# Minibinder design against a Cystobacterineae serine/threonine protein kinase

A loop methionine offers a flexible, hydrophobic side chain at this site on a serine/threonine protein kinase from Cystobacterineae. The rest of the site is a mix of nonpolar, polar and charged residues in strands and loops.

Target sequence, possibly a single domain of the protein: MFVGESAWVVLDANQTSTSPVTLYEGNIESILEEDLGLLEAPARLYGRVWTSGPQAIIRYYSAQPMNGGDQVPICAVARLGLGQLRKRPESKPGTAIVDSPHAGVYIVNEFR

Starting minibinder, 65 residues: GLAELYAAMEEAARRVNSYGDYREAIEELVRALERVLGPRLTPRGVNAFINQFWELIMEIKKRQQ

Predicted structure:
């Protein structure tokens, strides 16, 4: 996996795609819609959502390859457009209601 | 019925090789689940079913190498 690799994902792997989608603080599982470098769709990405700010922050730390092999470590973030997963104002504490069930995932070299 | 649904799940799982395959299978299988369970099907039940399908894909792919 190389920094700069990106792909589209469905943010909530366990739901049919709907708009809007509610993300919950804590663990998240997303599904690749496209290959992310050598990681073939529909690989499953495992990450965490933070909902306390004006946008949802999603960081992915491992992936389950579609071939059923061992999970592999990744370092990736979810973004939409210029990098924001904006929360709807009606989001309850611990949640982030976002307009799109899809986002871009981007390989990074460190989470900060 | 339900037996037919589980047979369809296994057949679909064997054919998943792309996101398109996965997406089409989920949509078809969830519609079939809705027909079998009707008003008893909850959003939680759909989520569990989708996760079950994913786990089945992983099991089958592991056996196929």
């Amino acid at each position: 996996m190389f920094v700069g690799e990106s792909a589209w994902v469905v943010l909530d792997a366990n739901q049919t795609s709907t708009s809007p989608v509610t993300l919950y603080e804590g663990n998240i599982e997303s599904i690749l819609e496209e290959d992310l470098g050598l990681l073939e769709a529909p690989a499953r990405l495992y990450g965490r959502v933070w909902t306390s700010g004006p946008q949802a922050i999603i960081r992915y730390y491992s992936a389950q390859p579609m071939n059923g092999g061992d999970q592999v470590p990744i370092c990736a973030v979810a973004r939409l457009g210029l990098g924001q997963l904006r929360k709807r104002p009606e989001s309850k504490p611990g949640t982030a209601i976002v307009d799109s069930p899809h986002a871009g995932v981007y390989i990074v070299n460190e989470f900060r | 019925g339900l037996a037919e649904l589980y047979a369809a799940m296994e057949e679909a799982a064997r054919r998943v090789n792309s996101y398109g395959d996965y997406r089409e299978a989920i949509e078809e299988l969830v519609r079939a689940l809705e027909r079998v369970l009707g008003p008893r099907l909850t959003p939680r039940g759909v989520n569990a079913f989708i996760n079950q399908f994913w786990e089945l894909i992983m099991e089958i792919k592991k056996r196929q190498q």

All structures and binding effects here are predicted by computation, and none is measured in a laboratory.

In the starting binder, helix 2 meets the target through Tyr19 and Tyr22, and helix 3 through Asn47, Ile50, Asn51, Trp54, Met58 and Lys61. Each trial alters the baseline, meaning the best design so far, and is compared with it.

## 1. Gly20Arg and Met58Val

Binder Gly20, in helix 2, has no steady target contact, while Met58, in helix 3, rests against target Gln64 and Met66. With both changes in place, predicted binding is much stronger, and this design becomes the baseline.

Arg20 finds no lasting partner on the target. Val58 keeps Gln64 but releases Met66, which now meets binder Trp54 and Ile57. Trp54 also gains target Pro65, while binder Tyr19 loses target Val10 and Ile31. The shorter valine may make room for Met66, and replacing glycine may steady helix 2, but the two effects cannot be separated.

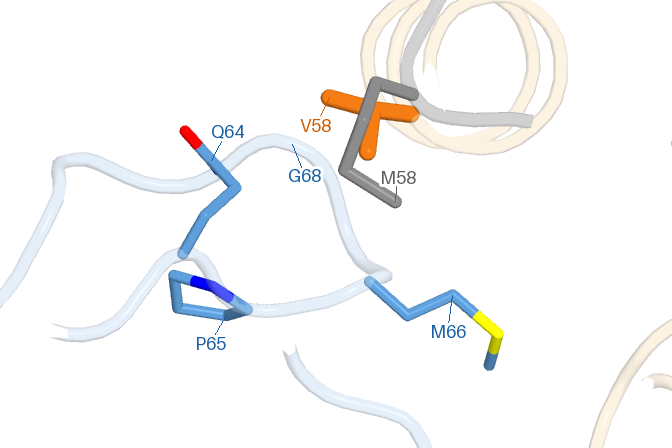
Met58Val beside target Gln64, Pro65 and Met66, with the old side chain gray, the new one orange and target residues blue. Here and below, any dashes link polar atoms that lie close in one sampled model; the text goes by what most predictions agree on, which may be fewer bonds.

## 2. Val30Thr

Binder Val30 sits in helix 2 without consistently touching the target. If Val30Thr is made, the binder is expected to bind far worse, so valine stays.

Thr30 makes no steady contact either, leaving the loss unexplained at the interface. Trading a methyl for a hydroxyl may disturb the binder's own packing.

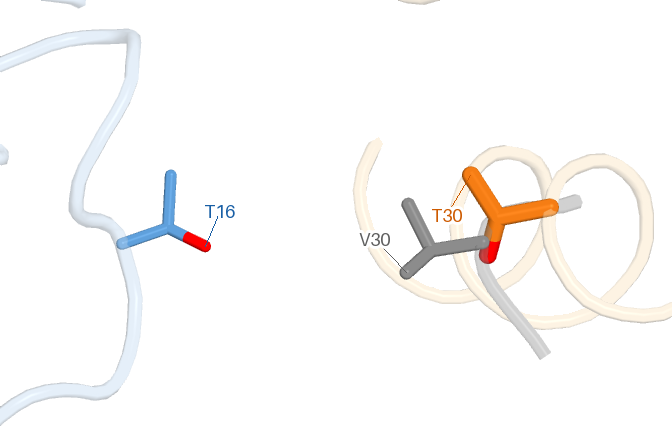
Val30Thr, shown with target Thr16.

## 3. Tyr22Asn

Binder Tyr22, in helix 2, lies against target Ile31 and Pro42. Upon the change to asparagine, the modelled complex forms much less readily, and the baseline stands.

The variant cannot be placed reliably on the target. A short, polar amide probably fails to cover these nonpolar residues as the ring does.

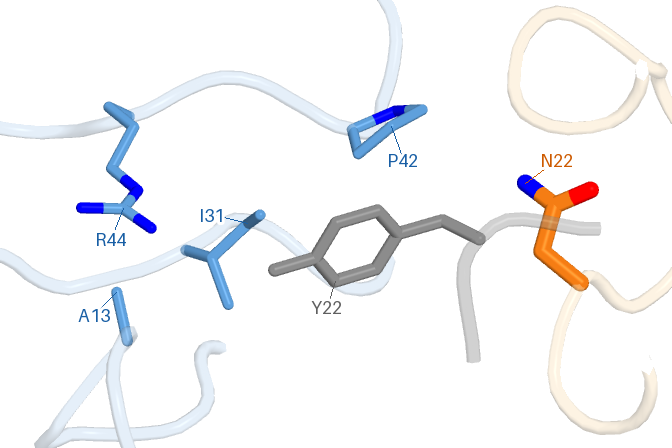
Tyr22Asn, overlaid on the baseline's pose, near target Ile31 and Pro42.

## 4. Ile57Val

Binder Ile57, in helix 3, contacts target Met66. Ile57Val greatly weakens predicted binding and is dropped.

No dependable model of the complex emerges. Valine is only one carbon smaller, which suggests that packing against Met66 needs the full reach of isoleucine.

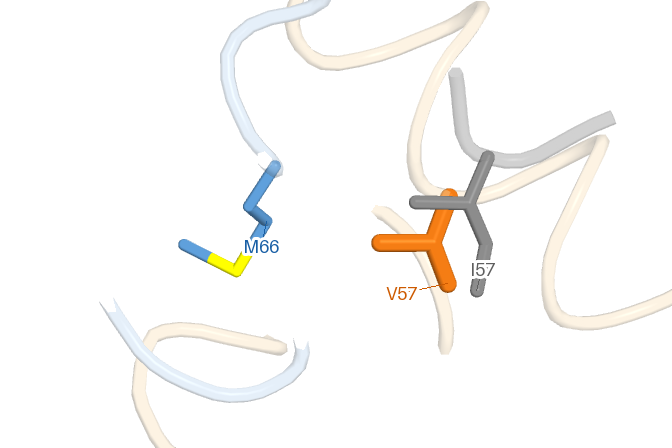
Ile57Val next to target Met66.

## 5. Lys62Arg

Binder Lys62, late in helix 3, leans on Gly68 in a target loop. With arginine in its place, computed binding is far weaker than for the baseline, which keeps lysine.

The variant's position on the target is uncertain. Since the charge is preserved, the broader guanidinium group may be a poor fit beside this loop.

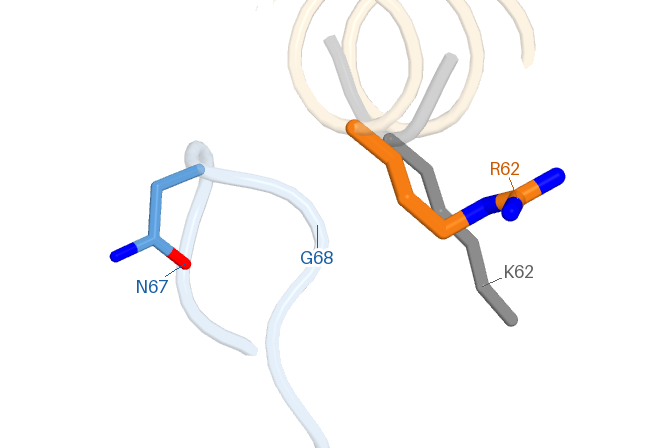
Lys62Arg beside target Asn67 and Gly68.

## 6. Tyr19Asp

Binder Tyr19, in helix 2, touches target Glu33. If it becomes aspartate, the binder is predicted to bind much worse, and the change is set aside.

The new contacts cannot be read with confidence. Aspartate removes the aromatic surface and brings a negative charge that Glu33 would plausibly repel.

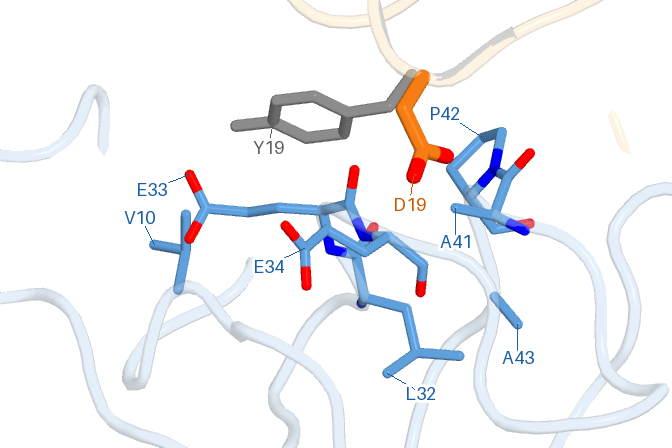
Tyr19Asp, overlaid on the baseline's pose, among target Leu32, Glu33, Glu34 and Pro42.

## 7. Lys62Glu

This change reverses the charge of binder Lys62, the neighbor of target Gly68. The complex is expected to form far less readily, so the baseline is unchanged.

Again there is no trustworthy bound arrangement. Because arginine also fares badly here, side-chain shape probably matters, and charge cannot be the whole explanation.

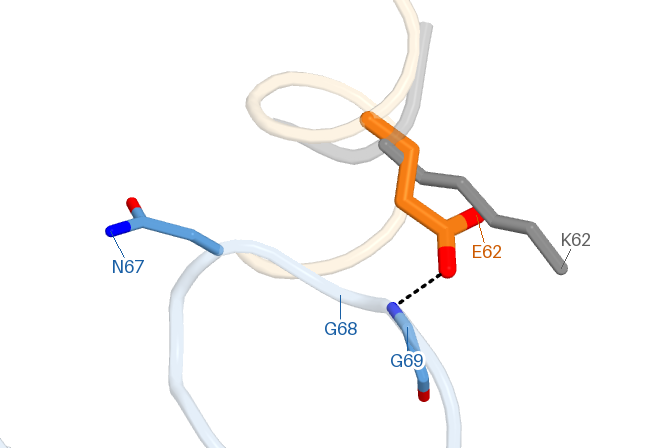
Lys62Glu with target Asn67, Gly68 and Gly69.

## 8. Ser18Thr and Tyr19Lys

Binder Ser18, in a loop, grazes target Ala41 and Pro42, and Tyr19 rests on target Glu33. Together the changes sharply weaken modelled binding, and neither is kept.

Thr18 brushes target Met66, while Lys19 hydrogen-bonds to the Glu33 backbone and touches Pro42. Binder Val16 and Tyr22 pick up Met66 as Lys61 loses it. Tyr22 also leaves target Ile31, and binder Ile50 leaves target Gln15. This looks like a shifted interface that the new hydrogen bond cannot pay for, though neither change can be blamed alone.

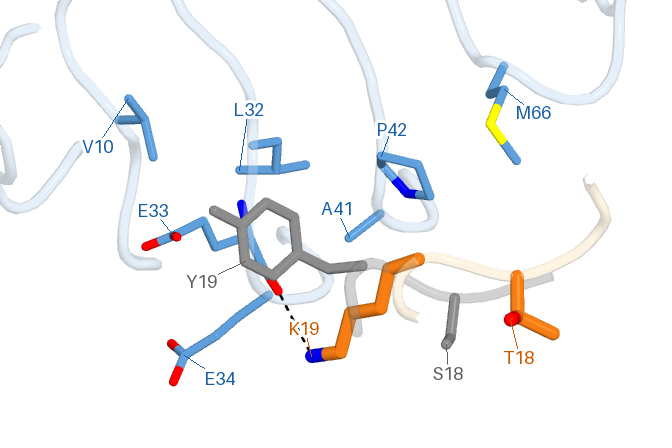
Ser18Thr and Tyr19Lys with target Glu33, Ala41, Pro42 and Met66.

## 9. Tyr19Arg and Lys61Arg

Binder Tyr19 contacts target Glu33, and Lys61, in helix 3, lies along target Met66 and Asn67. With both arginines in place, predicted binding is much weaker, and the pair is discarded.

The model gives no reliable placement. Arginine might seem a natural partner for Glu33, but every variant lacking Tyr19 fares badly, hinting that the ring matters. Lys61Arg may add its own cost.

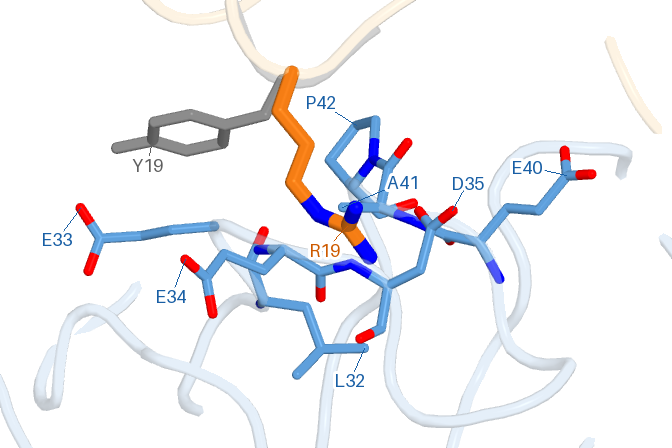
Tyr19Arg, overlaid on the baseline's pose, near target Glu33, Glu34, Asp35 and Glu40.

## 10. Asp21Glu

Binder Asp21, in helix 2, has no persistent target contact. If Asp21Glu is made, the binder is expected to bind better, and this becomes the baseline.

Glu21 also lacks a steady partner, but nearby Tyr19 gains target Leu32 and Pro42. Glutamate suits helices better than aspartate does, so it may help indirectly by holding the tyrosine in position.

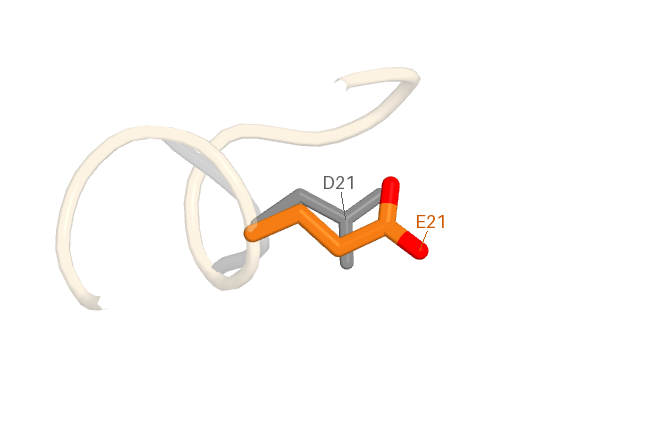
Asp21Glu, with no target residue close enough to draw.

## 11. Tyr22Trp

Binder Tyr22 spans target Ile31 and Pro42. Upon Tyr22Trp, the computed complex forms less readily, so tyrosine remains.

Trp22 holds Ile31 but loses Pro42. The setback is milder than with asparagine, suggesting that another aromatic preserves some packing while tyrosine's shape fits better.

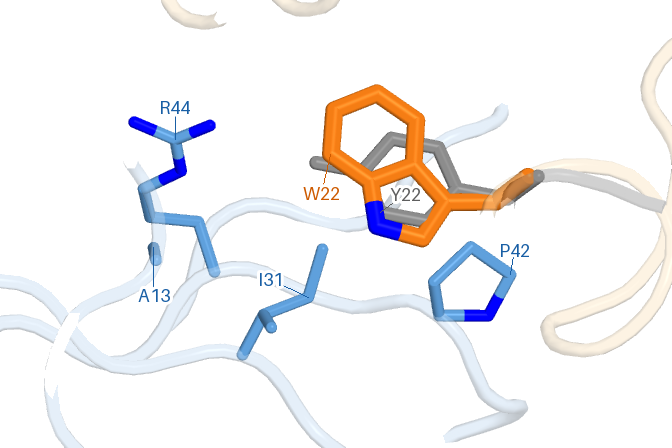
Tyr22Trp near target Ile31 and Pro42.

## 12. Asn17Val

Binder Asn17, in a loop, only skims target Met66. Asn17Val leaves predicted binding about as it is and is not carried forward.

Val17 touches Met66 just as lightly. The position seems too peripheral for a hydrophobic side chain to help.

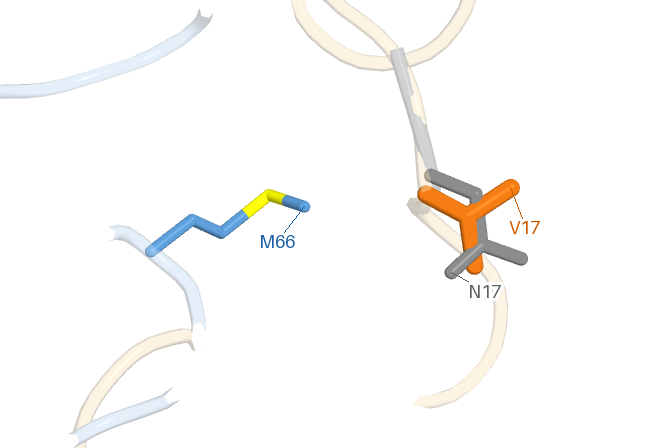
Asn17Val with target Met66.

## 13. Trp54Tyr

Binder Trp54, in helix 3, nestles among target Ile31, Pro42, Ala43, Arg44, Gln64, Pro65 and Met66. With tyrosine there, modelled binding is far weaker, and the baseline holds.

The variant has no well-defined bound position. A single ring probably cannot bridge the strands and loops that tryptophan's fused rings reach.

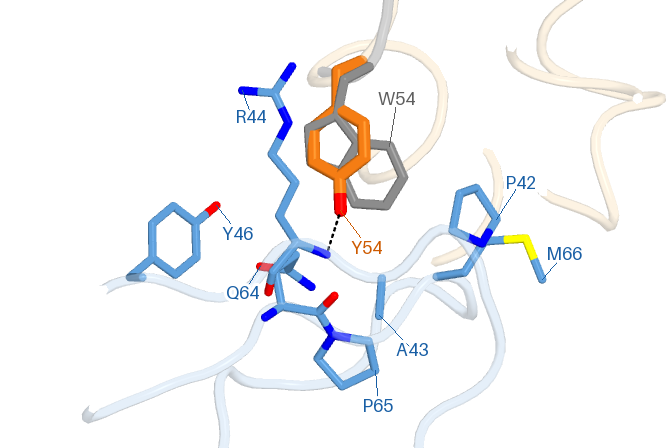
Trp54Tyr among target Pro42, Arg44, Gln64 and Met66.

## 14. Trp54Tyr and Gln65Met

The same change at the central Trp54 is paired with one at the binder's terminal Gln65, which hydrogen-bonds to the backbone of target Asn67. If both are made, the binder is predicted to bind far worse, so neither is adopted.

The complex remains poorly defined. Methionine's side chain cannot replace an amide's hydrogen bonding, but Trp54Tyr alone already causes a large loss, so the effect of Gln65Met is unknown.

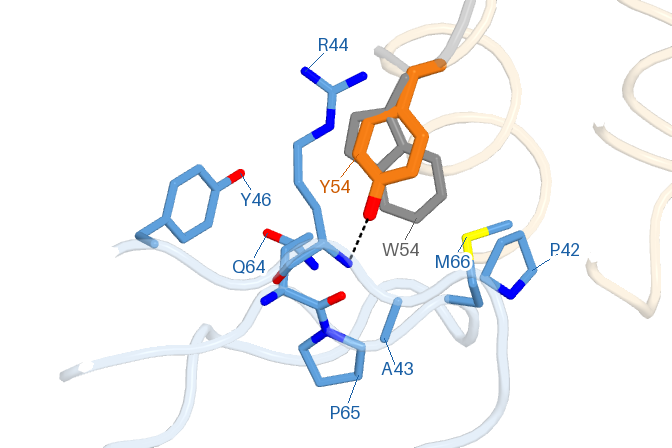
Trp54Tyr in the paired variant, with target Pro42, Arg44, Gln64 and Met66.

## 15. Arg23Asn

Binder Arg23, in helix 2, makes glancing contact with target Ser17. Upon Arg23Asn, the complex is expected to form much less readily, and arginine is retained.

Asn23 has no steady contact. Hydrogen bonds appear from binder Asn47 to the backbone of target Asn14, from Asn51 to Asn14, and from Trp54 to the backbone of target Pro42. However, binder Tyr19 loses target Leu32 and Pro42, and Tyr22 loses target Ile31. The aromatic packing apparently outweighs the added bonds.

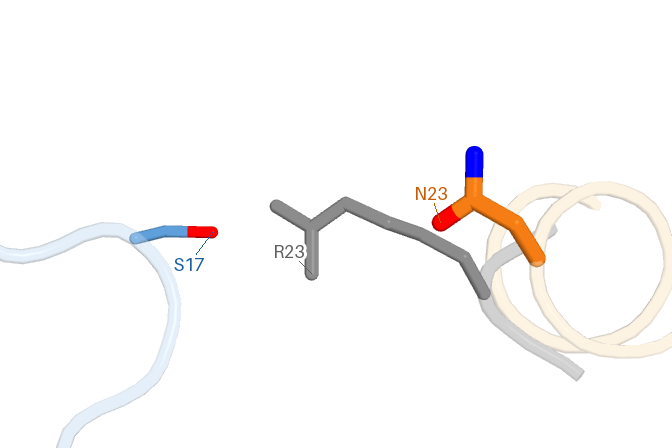
Arg23Asn beside target Ser17.

## 16. Lys62Leu

Binder Lys62 sits against target Gly68. Replacing it with leucine weakens computed binding, so lysine stays.

Leu62 still touches Gly68, and the loss is smaller than with arginine or glutamate. Leucine may mimic lysine's hydrocarbon stem while lacking its flexibility and amine tip, although the contacts do not show the difference.

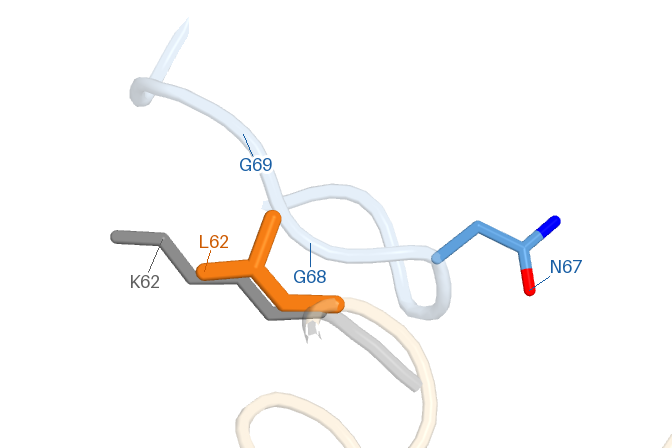
Lys62Leu alongside target Asn67, Gly68 and Gly69.

## 17. Asn47Arg

Binder Asn47, in helix 3, lies against target Asn14. With Asn47Arg in place, predicted binding is stronger, and the change joins the baseline.

Arg47 keeps the Asn14 contact and adds a salt bridge to target Asp12. Its length likely lets it reach the carboxylate without giving up existing packing.

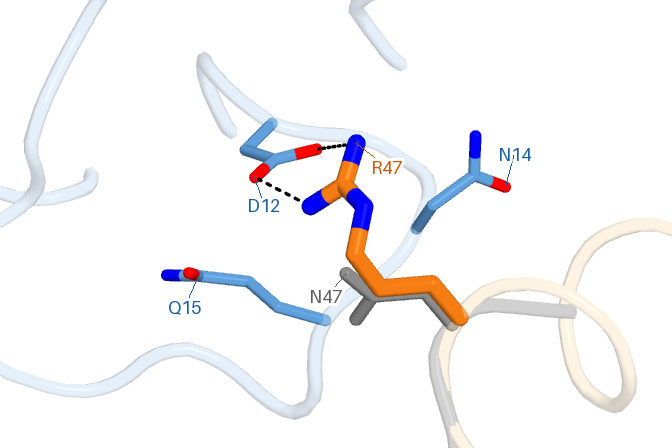
Asn47Arg with target Asp12, Asn14 and Gln15.

## The resulting design and what the target wants

The best design carries Gly20Arg, Asp21Glu, Asn47Arg and Met58Val, and is predicted to bind far better than the start, with a confidently modelled interface.

Final sequence: GLAELYAAMEEAARRVNSYREYREAIEELVRALERVLGPRLTPRGVRAFINQFWELIVEIKKRQQ

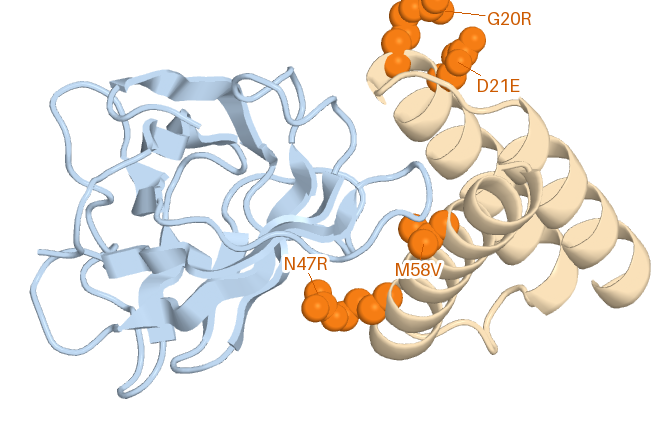
The whole final complex, with the target pale blue, the binder pale orange and side chains that differ from the start as orange spheres.

The predictions favor an interface centered on binder Trp54, with Ile57 and Lys61 joining it around target Met66. Tyrosines at binder positions 19 and 22 cover target Ile31 to Glu33 and Pro42. Polar contacts complete the interface: binder Arg47 pairs with target Asp12, Asn51 hydrogen-bonds to target Arg44, and Gln65 to the backbone of target Asn67. Binder Ile50 rests on target Asn14 and Gln15, and lysine is the preferred residue of those tried at position 62.

They also favor a compact Val58 together with Arg20, and the helix-friendly Glu21. The changes to avoid are shrinking Trp54 or Ile57, replacing either interface tyrosine, and trading aromatic packing for hydrogen bonds. Binder Arg23 and Val30 are worth keeping too, since even residues with little or no target contact can be costly to change in these models.